Researcher: The target is Cu-Zn superoxide dismutase from Decapoda: MYAKCDLQPNVDVPESTVGGSIVISQLRGGKGPVYFDLKLSGFDVASTGRIHGFHVHERAVTDGSCGSTGGHFNPHGQTHGAQDASVRHVGDLGNIEVDENGNLDGHIVTDRLVAFSGPNNIISKAIVVHAGEDDLGLGGDSGSPATGNAGGRLACCNIHIKVVPYFRFKG

The starting antibody Fv is: VH: QVQLQESGPGLVKPSETLSLTCTVSGYSITKGYSWNWIRQPFGKGLEWMGYINYKGKIDFNPSLKNRVTISRDTSKNQFSLKLSSVTAADTAVYYCARAESPPKLVYWGQGTTVTVSS VL: DIQMTQSPSSLSASVGDRVTITCRASQDIEKLLNWYQQKPGKAPKLLIYYANHLQSGVPSRFSGSGSGTDYTFTISSLQPEDIATYFCQQSFEAPFTFGGGTKLEIK

Predicted complex (target, then binder):
Amino acid sequence: MYAKCDLQPNVDVPESTVGGSIVISQLRGGKGPVYFDLKLSGFDVASTGRIHGFHVHERAVTDGSCGSTGGHFNPHGQTHGAQDASVRHVGDLGNIEVDENGNLDGHIVTDRLVAFSGPNNIISKAIVVHAGEDDLGLGGDSGSPATGNAGGRLACCNIHIKVVPYFRFKG
Amino acid sequence: QVQLQESGPGLVKPSETLSLTCTVSGYSITKGYSWNWIRQPFGKGLEWMGYINYKGKIDFNPSLKNRVTISRDTSKNQFSLKLSSVTAADTAVYYCARAESPPKLVYWGQGTTVTVSS
Amino acid sequence: DIQMTQSPSSLSASVGDRVTITCRASQDIEKLLNWYQQKPGKAPKLLIYYANHLQSGVPSRFSGSGSGTDYTFTISSLQPEDIATYFCQQSFEAPFTFGGGTKLEIK
Repeated sequence: MYAKCDLQPNVDVPESTVGGSIVISQLRGGKGPVYFDLKLSGFDVASTGRIHGFHVHERAVTDGSCGSTGGHFNPHGQTHGAQDASVRHVGDLGNIEVDENGNLDGHIVTDRLVAFSGPNNIISKAIVVHAGEDDLGLGGDSGSPATGNAGGRLACCNIHIKVVPYFRFKG
Repeated sequence: QVQLQESGPGLVKPSETLSLTCTVSGYSITKGYSWNWIRQPFGKGLEWMGYINYKGKIDFNPSLKNRVTISRDTSKNQFSLKLSSVTAADTAVYYCARAESPPKLVYWGQGTTVTVSS
Repeated sequence: DIQMTQSPSSLSASVGDRVTITCRASQDIEKLLNWYQQKPGKAPKLLIYYANHLQSGVPSRFSGSGSGTDYTFTISSLQPEDIATYFCQQSFEAPFTFGGGTKLEIK
């Protein structure tokens, strides 16, 4: 099963040129890990550095504003954590690292908690790439268990399922 | 196995600087986690003093922040505590510990006793 | 600073008893509450994290519960080796404050 997220700059951050494509797959009939295949560009490394929080947010983008996506996708009411933590938001996918030119190509984020069905279903949610680095819940201030202190939102996209055409039979 | 071991002088004179080092084996202090100092006066409770995390970010207990310095030597895989202008109230067992997410102190050193006395 | 009020400060119980220790935080700590066991002359040992998650290798007679400001630690059937001082600790925000401790003795 496949999904896609066409990452676009946040309209609220006029200087952001961050964008790209994210192809998302889950194999083995929906029982295996979910893979995010990233092809991103447009990061201003001098301004925002190379390490950026990468999260699924609870709502879809409705107006090009990444603020409209709400907080991290958190269907189980837990605090923010690293991707491999026993306590985390479902949408907590850690950090990505771009090269010196602000590009990331061929990198795959793998996660075993997100899904394409059930309570952890990320279809119709948004991916948000943050301006700062996610502290993975270890920051030591009250912001850390809430958001990982990843900062503003550079770009976002809606996660759309890629469906196989089907034929409707009318009797 | 991850192990932490405190070292430093056991006796420090009043007004001087207490200096301790935690040597970490089995994990690189730059690869993850936060690296913490905790102290415990005899027969009393535990006090978190501060940390340095894997990226080098430092934070301190506000009650101690003008006296506390935390640093690291990544080539020796060590992190260190300095507490200036000590008094008898700083006599305690000092522990180093690794915090893991969600924040919890999983690996502790054995502790080292520091006595502040003339 | 978040104040942690732990009670009782000491208690005495018999082998096989159910033992309960409580901690109250001065504000909501969102289940970021740990429990440690400390035997004389030793460093604290983590037993429970995130209010109710058992640390690896810790016997199942230990458990935790709670949310918001009120948290409880339980030993379901006290064993002789459980003689220790127990501490709660909030890990929601620095400074990461500990409760005052509960000294547990066997009758």

Modeller: Every structure and outcome here is a computed prediction, and none is a laboratory measurement.

Researcher: The first step is VH K55T, numbering sequentially along each chain. The lysine lies against target E133 and forms a salt bridge with it. What happens?

Modeller: Predicted binding is much weaker, and the Fv cannot be placed reliably. Threonine is short and neutral, so losing the charge pair may be the cause. The starting design remains the incumbent, the best so far, on which each step builds.

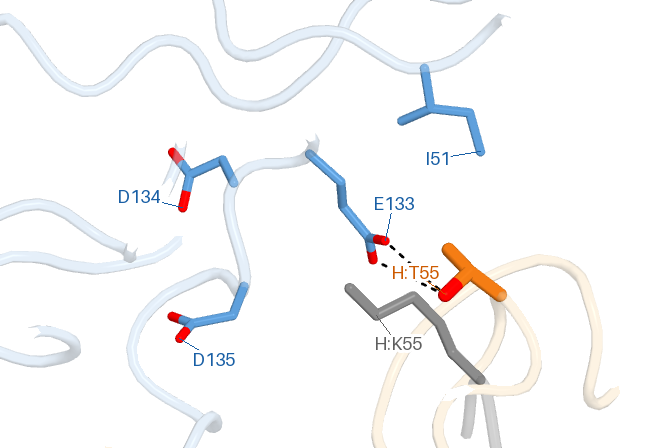
VH K55T near target E133, D134 and D135, with the old side chain gray, the new one orange and target residues blue. In every panel, a dashed line is a polar contact in that particular model; the text follows the consensus of the predictions, so the two can differ.

Researcher: What about VL Y50R? The tyrosine rests on target T79 and V87.

Modeller: Computed binding goes down sharply. No trustworthy pose emerges, but a flat ring probably suits those small, partly or wholly nonpolar side chains better than a flexible, charged arginine does.

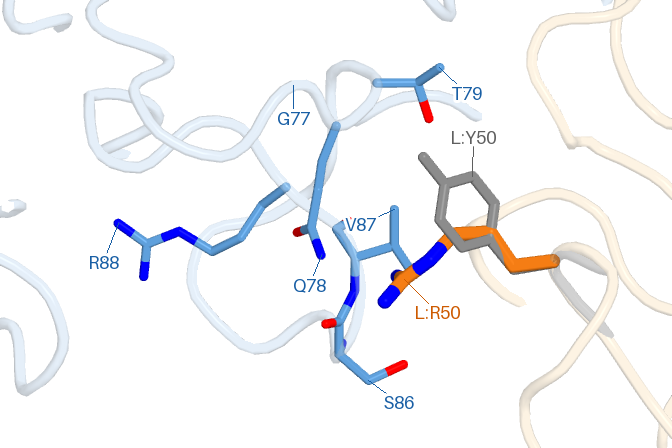
VL Y50R, overlaid on the earlier pose, near target T79, S86, V87 and R88.

Researcher: Suppose VH K55T comes with VL E30K. The VH lysine pairs with target E133, while the VL glutamate only grazes target T79.

Modeller: The pair is predicted to bind better and becomes the incumbent. VH T55 still touches target E133, without a salt bridge, and VL K30 grazes target T79. VH Y54 gains contact with target E133 and L136 and a hydrogen bond to the D134 backbone, while VL E93 leaves target D141. The salt bridge is evidently dispensable here. Since VH K55T fares badly alone, VL E30K makes the difference in this background, though its faint contact doesn't explain how.

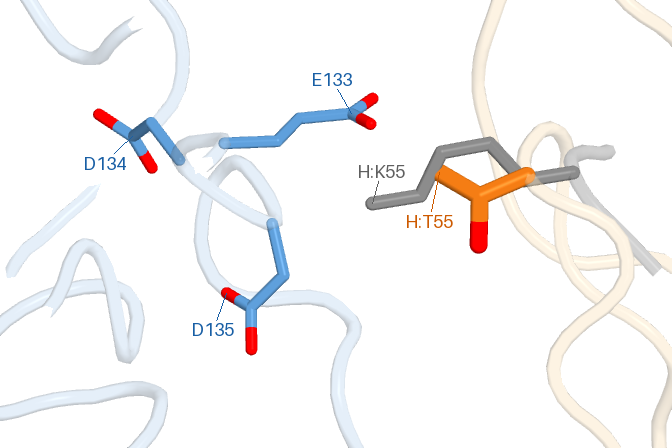
VH K55T beside target E133, D134 and D135.

Researcher: Next come VH T55I and VH P102R together. The threonine touches target E133, and the proline, in CDR-H3, sits on target V87.

Modeller: Predicted affinity decreases greatly, leaving no dependable pose. Isoleucine removes a hydroxyl beside an acidic residue, and arginine replaces a compact, rigid ring with a long charged chain. Either could be responsible.

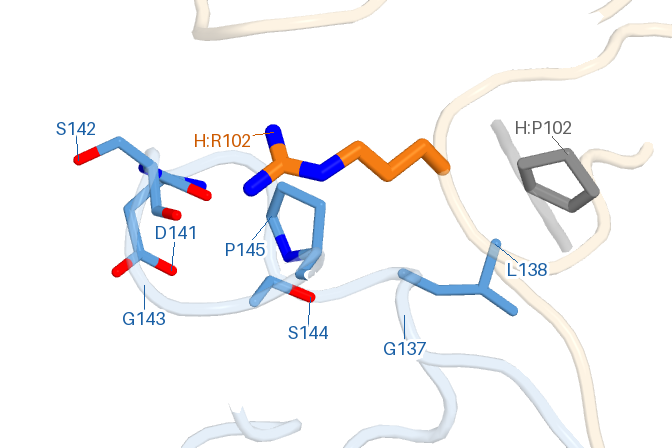
VH P102R, overlaid on the earlier pose, near target L138, D141 and P145.

Researcher: And VH Y33Q with VH S101G? The tyrosine brushes target D84 and L138. The serine hydrogen-bonds to the backbone of target L136 and lies against L138.

Modeller: That design is far inferior by the score, and its placement is uncertain. Glycine lacks the serine hydroxyl and may loosen CDR-H3, but this step cannot separate the two swaps.

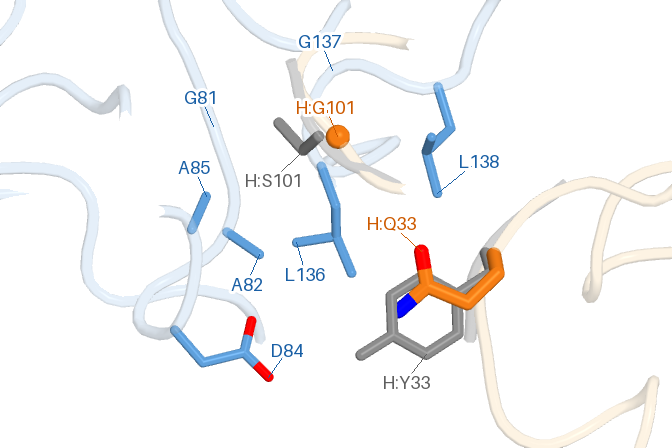
VH S101G and VH Y33Q near target A82, D84, L136 and L138.

Researcher: How does VH A99V fare? This CDR-H3 alanine only just reaches target L138.

Modeller: It is predicted to bind worse. Valine makes the same marginal contact, while VH Y51 stops packing against target G140. The branched side chain may nudge its neighbours without adding useful contact.

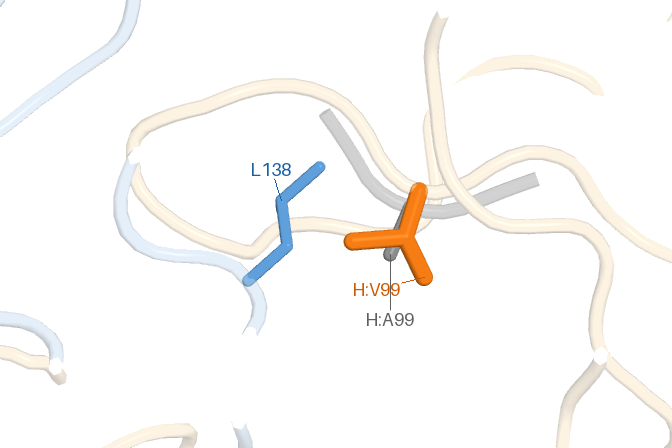
VH A99V beside target L138.

Researcher: Take VH Y33N, in CDR-H1, where the tyrosine lightly touches target D84 and L138.

Modeller: Predicted affinity increases, making this the incumbent. Asparagine only skims target L138. VH Y51 gains a hydrogen bond to that residue's backbone, while VH Y54 loses one to target E133. The benefit looks indirect: a smaller side chain may let CDR-H2 settle against the target loop.

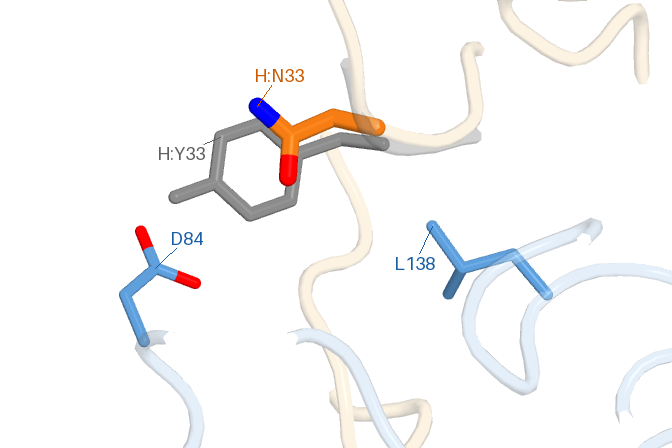
VH Y33N near target D84 and L138.

Researcher: Now VL Y49R with VL F96Y. The framework tyrosine hydrogen-bonds to target S86, and the CDR-L3 phenylalanine covers target G140.

Modeller: Computed binding goes down a long way, with no reliable pose to inspect. Arginine may fail to reproduce the hydrogen bond, or the added hydroxyl may crowd the close approach to glycine. Neither swap can be singled out.

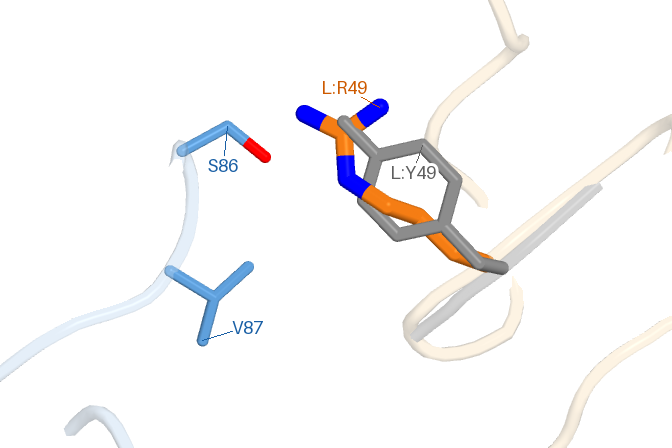
VL Y49R, overlaid on the earlier pose, beside target S86 and V87.

Researcher: What does VH P102T do, given that the proline rests on target V87?

Modeller: Predicted binding is far weaker, and the complex has no clear arrangement. Threonine is similar in size, which suggests that proline's backbone restraint or nonpolar ring is what counts.

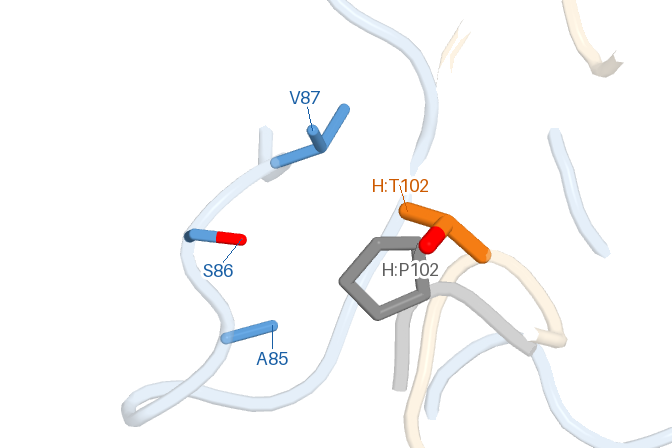
VH P102T near target A85, S86 and V87.

Researcher: Its neighbour VH P103 lies against target L138. What about P103H?

Modeller: The variant is predicted to bind much worse. Histidine keeps that contact and hydrogen-bonds to the backbone of target L138 and G139, and VH Y54, VL Y49 and VL A94 gain packing. However, VH Y51 and K57 lose their bonds to the target G139 backbone, and VH N53 loses its bond to target L138. The larger ring seems to disrupt a CDR-H2 network worth more than the new contacts.

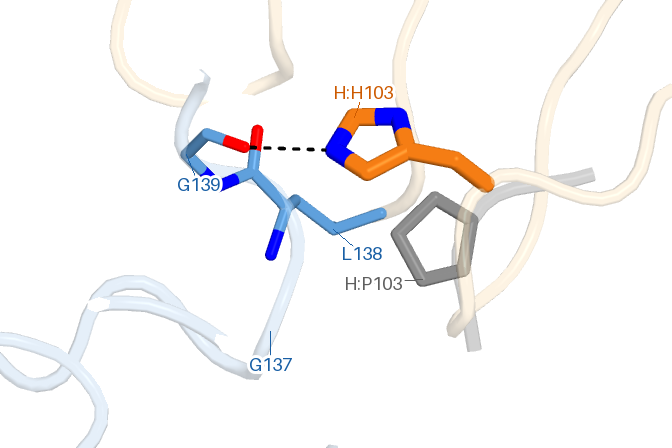
VH P103H beside target G137, L138 and G139.

Researcher: And VL Y50L? In the incumbent, this CDR-L2 tyrosine leans on target V87.

Modeller: Predicted affinity decreases steeply, and no convincing pose is found. Leucine is hydrophobic yet fares badly, as arginine does, so the position probably needs tyrosine's broad ring or its hydroxyl.

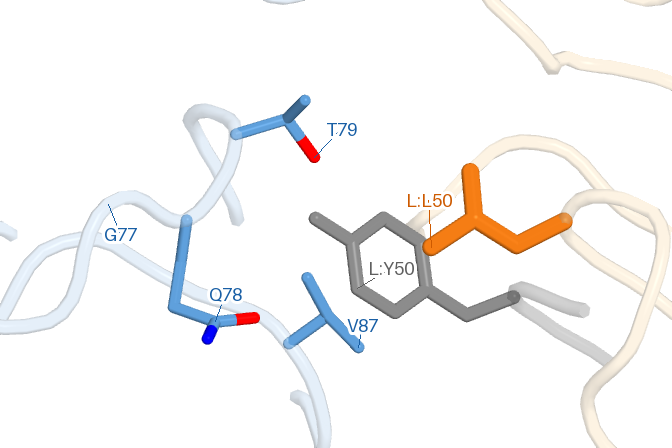
VL Y50L near target Q78, T79 and V87.

Researcher: Consider VH S101F. The serine now hydrogen-bonds to the backbone of target A82 and L136, and nestles against A82 and L138.

Modeller: By the score it is greatly inferior. The new contacts can't be read with confidence, but phenylalanine cannot make the hydroxyl's bonds and is probably too large for this niche between target loops.

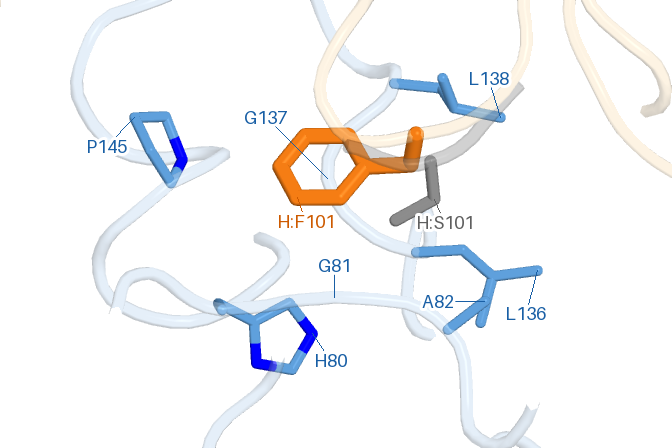
VH S101F, overlaid on the earlier pose, near target A82, L136 and L138.

Researcher: What if VH P102R comes alone, replacing the proline on target V87?

Modeller: Computed binding goes down heavily, again without a credible pose. So this swap is damaging even without VH T55I. With threonine also faring badly, losing proline is a likelier common cause than arginine's charge.

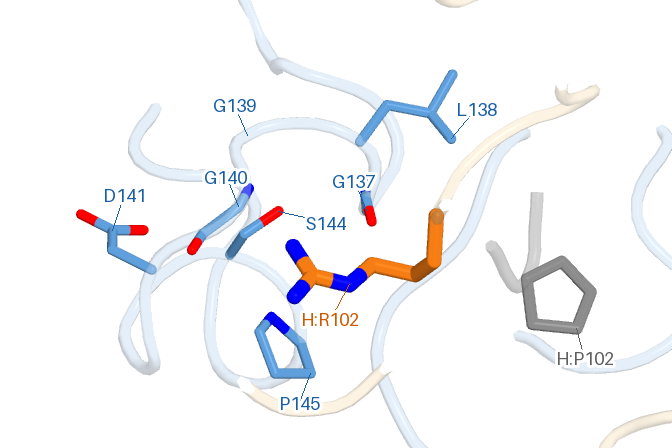
VH P102R, overlaid on the earlier pose, near target L138, G139, D141 and P145.

Researcher: How about VH Y51R? This CDR-H2 tyrosine hydrogen-bonds to the backbone of target L138, G139 and G140, and lies against G140.

Modeller: Predicted binding is weaker. Arginine keeps the bonds to target L138 and G139 but loses both interactions with G140, and VH Y54 loses its bond to the target D134 backbone. Arginine apparently supplies some of the hydrogen bonding without matching the ring's fit.

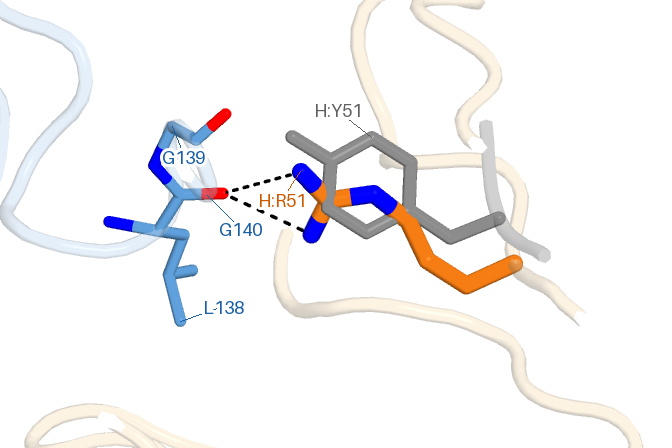
VH Y51R beside target L138, G139 and G140.

Researcher: What happens with VH Y54L? The tyrosine hydrogen-bonds to target N95 and the D134 backbone, and touches target E133 and L136.

Modeller: Computed binding goes up, and this becomes the incumbent. Leucine gives up those hydrogen bonds and fits against target D135, L136 and L138. VH T55 gains contact with target D135, while VH P103 loses its contact with target L138. Nonpolar packing against the two target leucines plausibly outweighs polar bonds that compete with water.

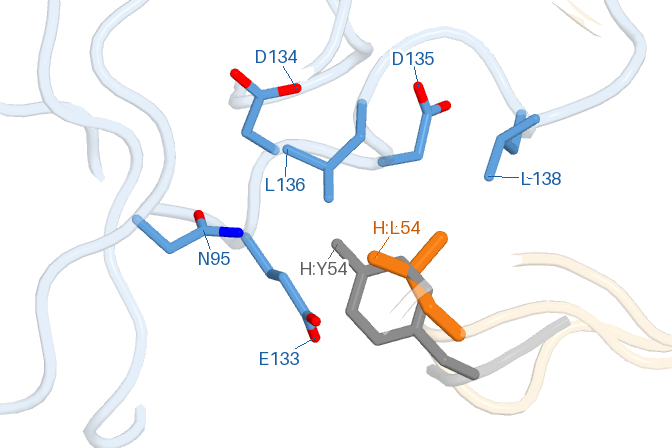
VH Y54L near target N95, E133, D135, L136 and L138.

Researcher: Which design is best overall?

Modeller: The one carrying VH Y33N, Y54L and K55T with VL E30K. Its predicted binding is much stronger than the starting design's, and its interface is modelled with confidence: VH: QVQLQESGPGLVKPSETLSLTCTVSGYSITKGNSWNWIRQPFGKGLEWMGYINLTGKIDFNPSLKNRVTISRDTSKNQFSLKLSSVTAADTAVYYCARAESPPKLVYWGQGTTVTVSS VL: DIQMTQSPSSLSASVGDRVTITCRASQDIKKLLNWYQQKPGKAPKLLIYYANHLQSGVPSRFSGSGSGTDYTFTISSLQPEDIATYFCQQSFEAPFTFGGGTKLEIK

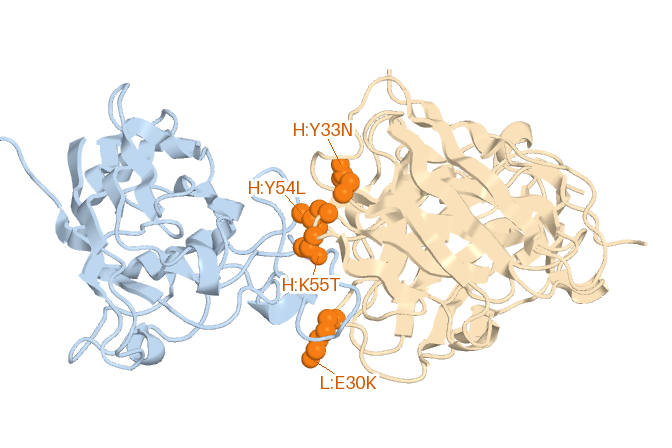
The final complex, with the target pale blue, the binder pale orange and side chains that differ from the start as orange spheres.

Researcher: So what does this target want from a binder?

Modeller: The predictions favor hydrogen bonds to the backbone of the target loop from L136 to G140, supplied by VH Y51, N53, K57 and a small, polar S101, along with the VL A94 backbone. Around these, they favor a nonpolar leucine at VH 54 against target L136 and L138, a rigid proline at VH 102 on target V87, and tyrosine at VL 50 over target T79 and V87. VL Y49 bonds to target S86, VL F96 covers target G140, and VL L32 and F92 meet target P145, though no step isolates their worth. At the margins, asparagine is preferred to tyrosine at VH 33, and threonine at VH 55 is favored when VL K30 accompanies it.

The predictions argue against extra bulk at VH 99, 101 and 103, against replacing VH P102 or VL Y50, and against arginine at VH 51. New contacts appear to be a poor trade when they cost the CDR-H2 bonds to the target backbone.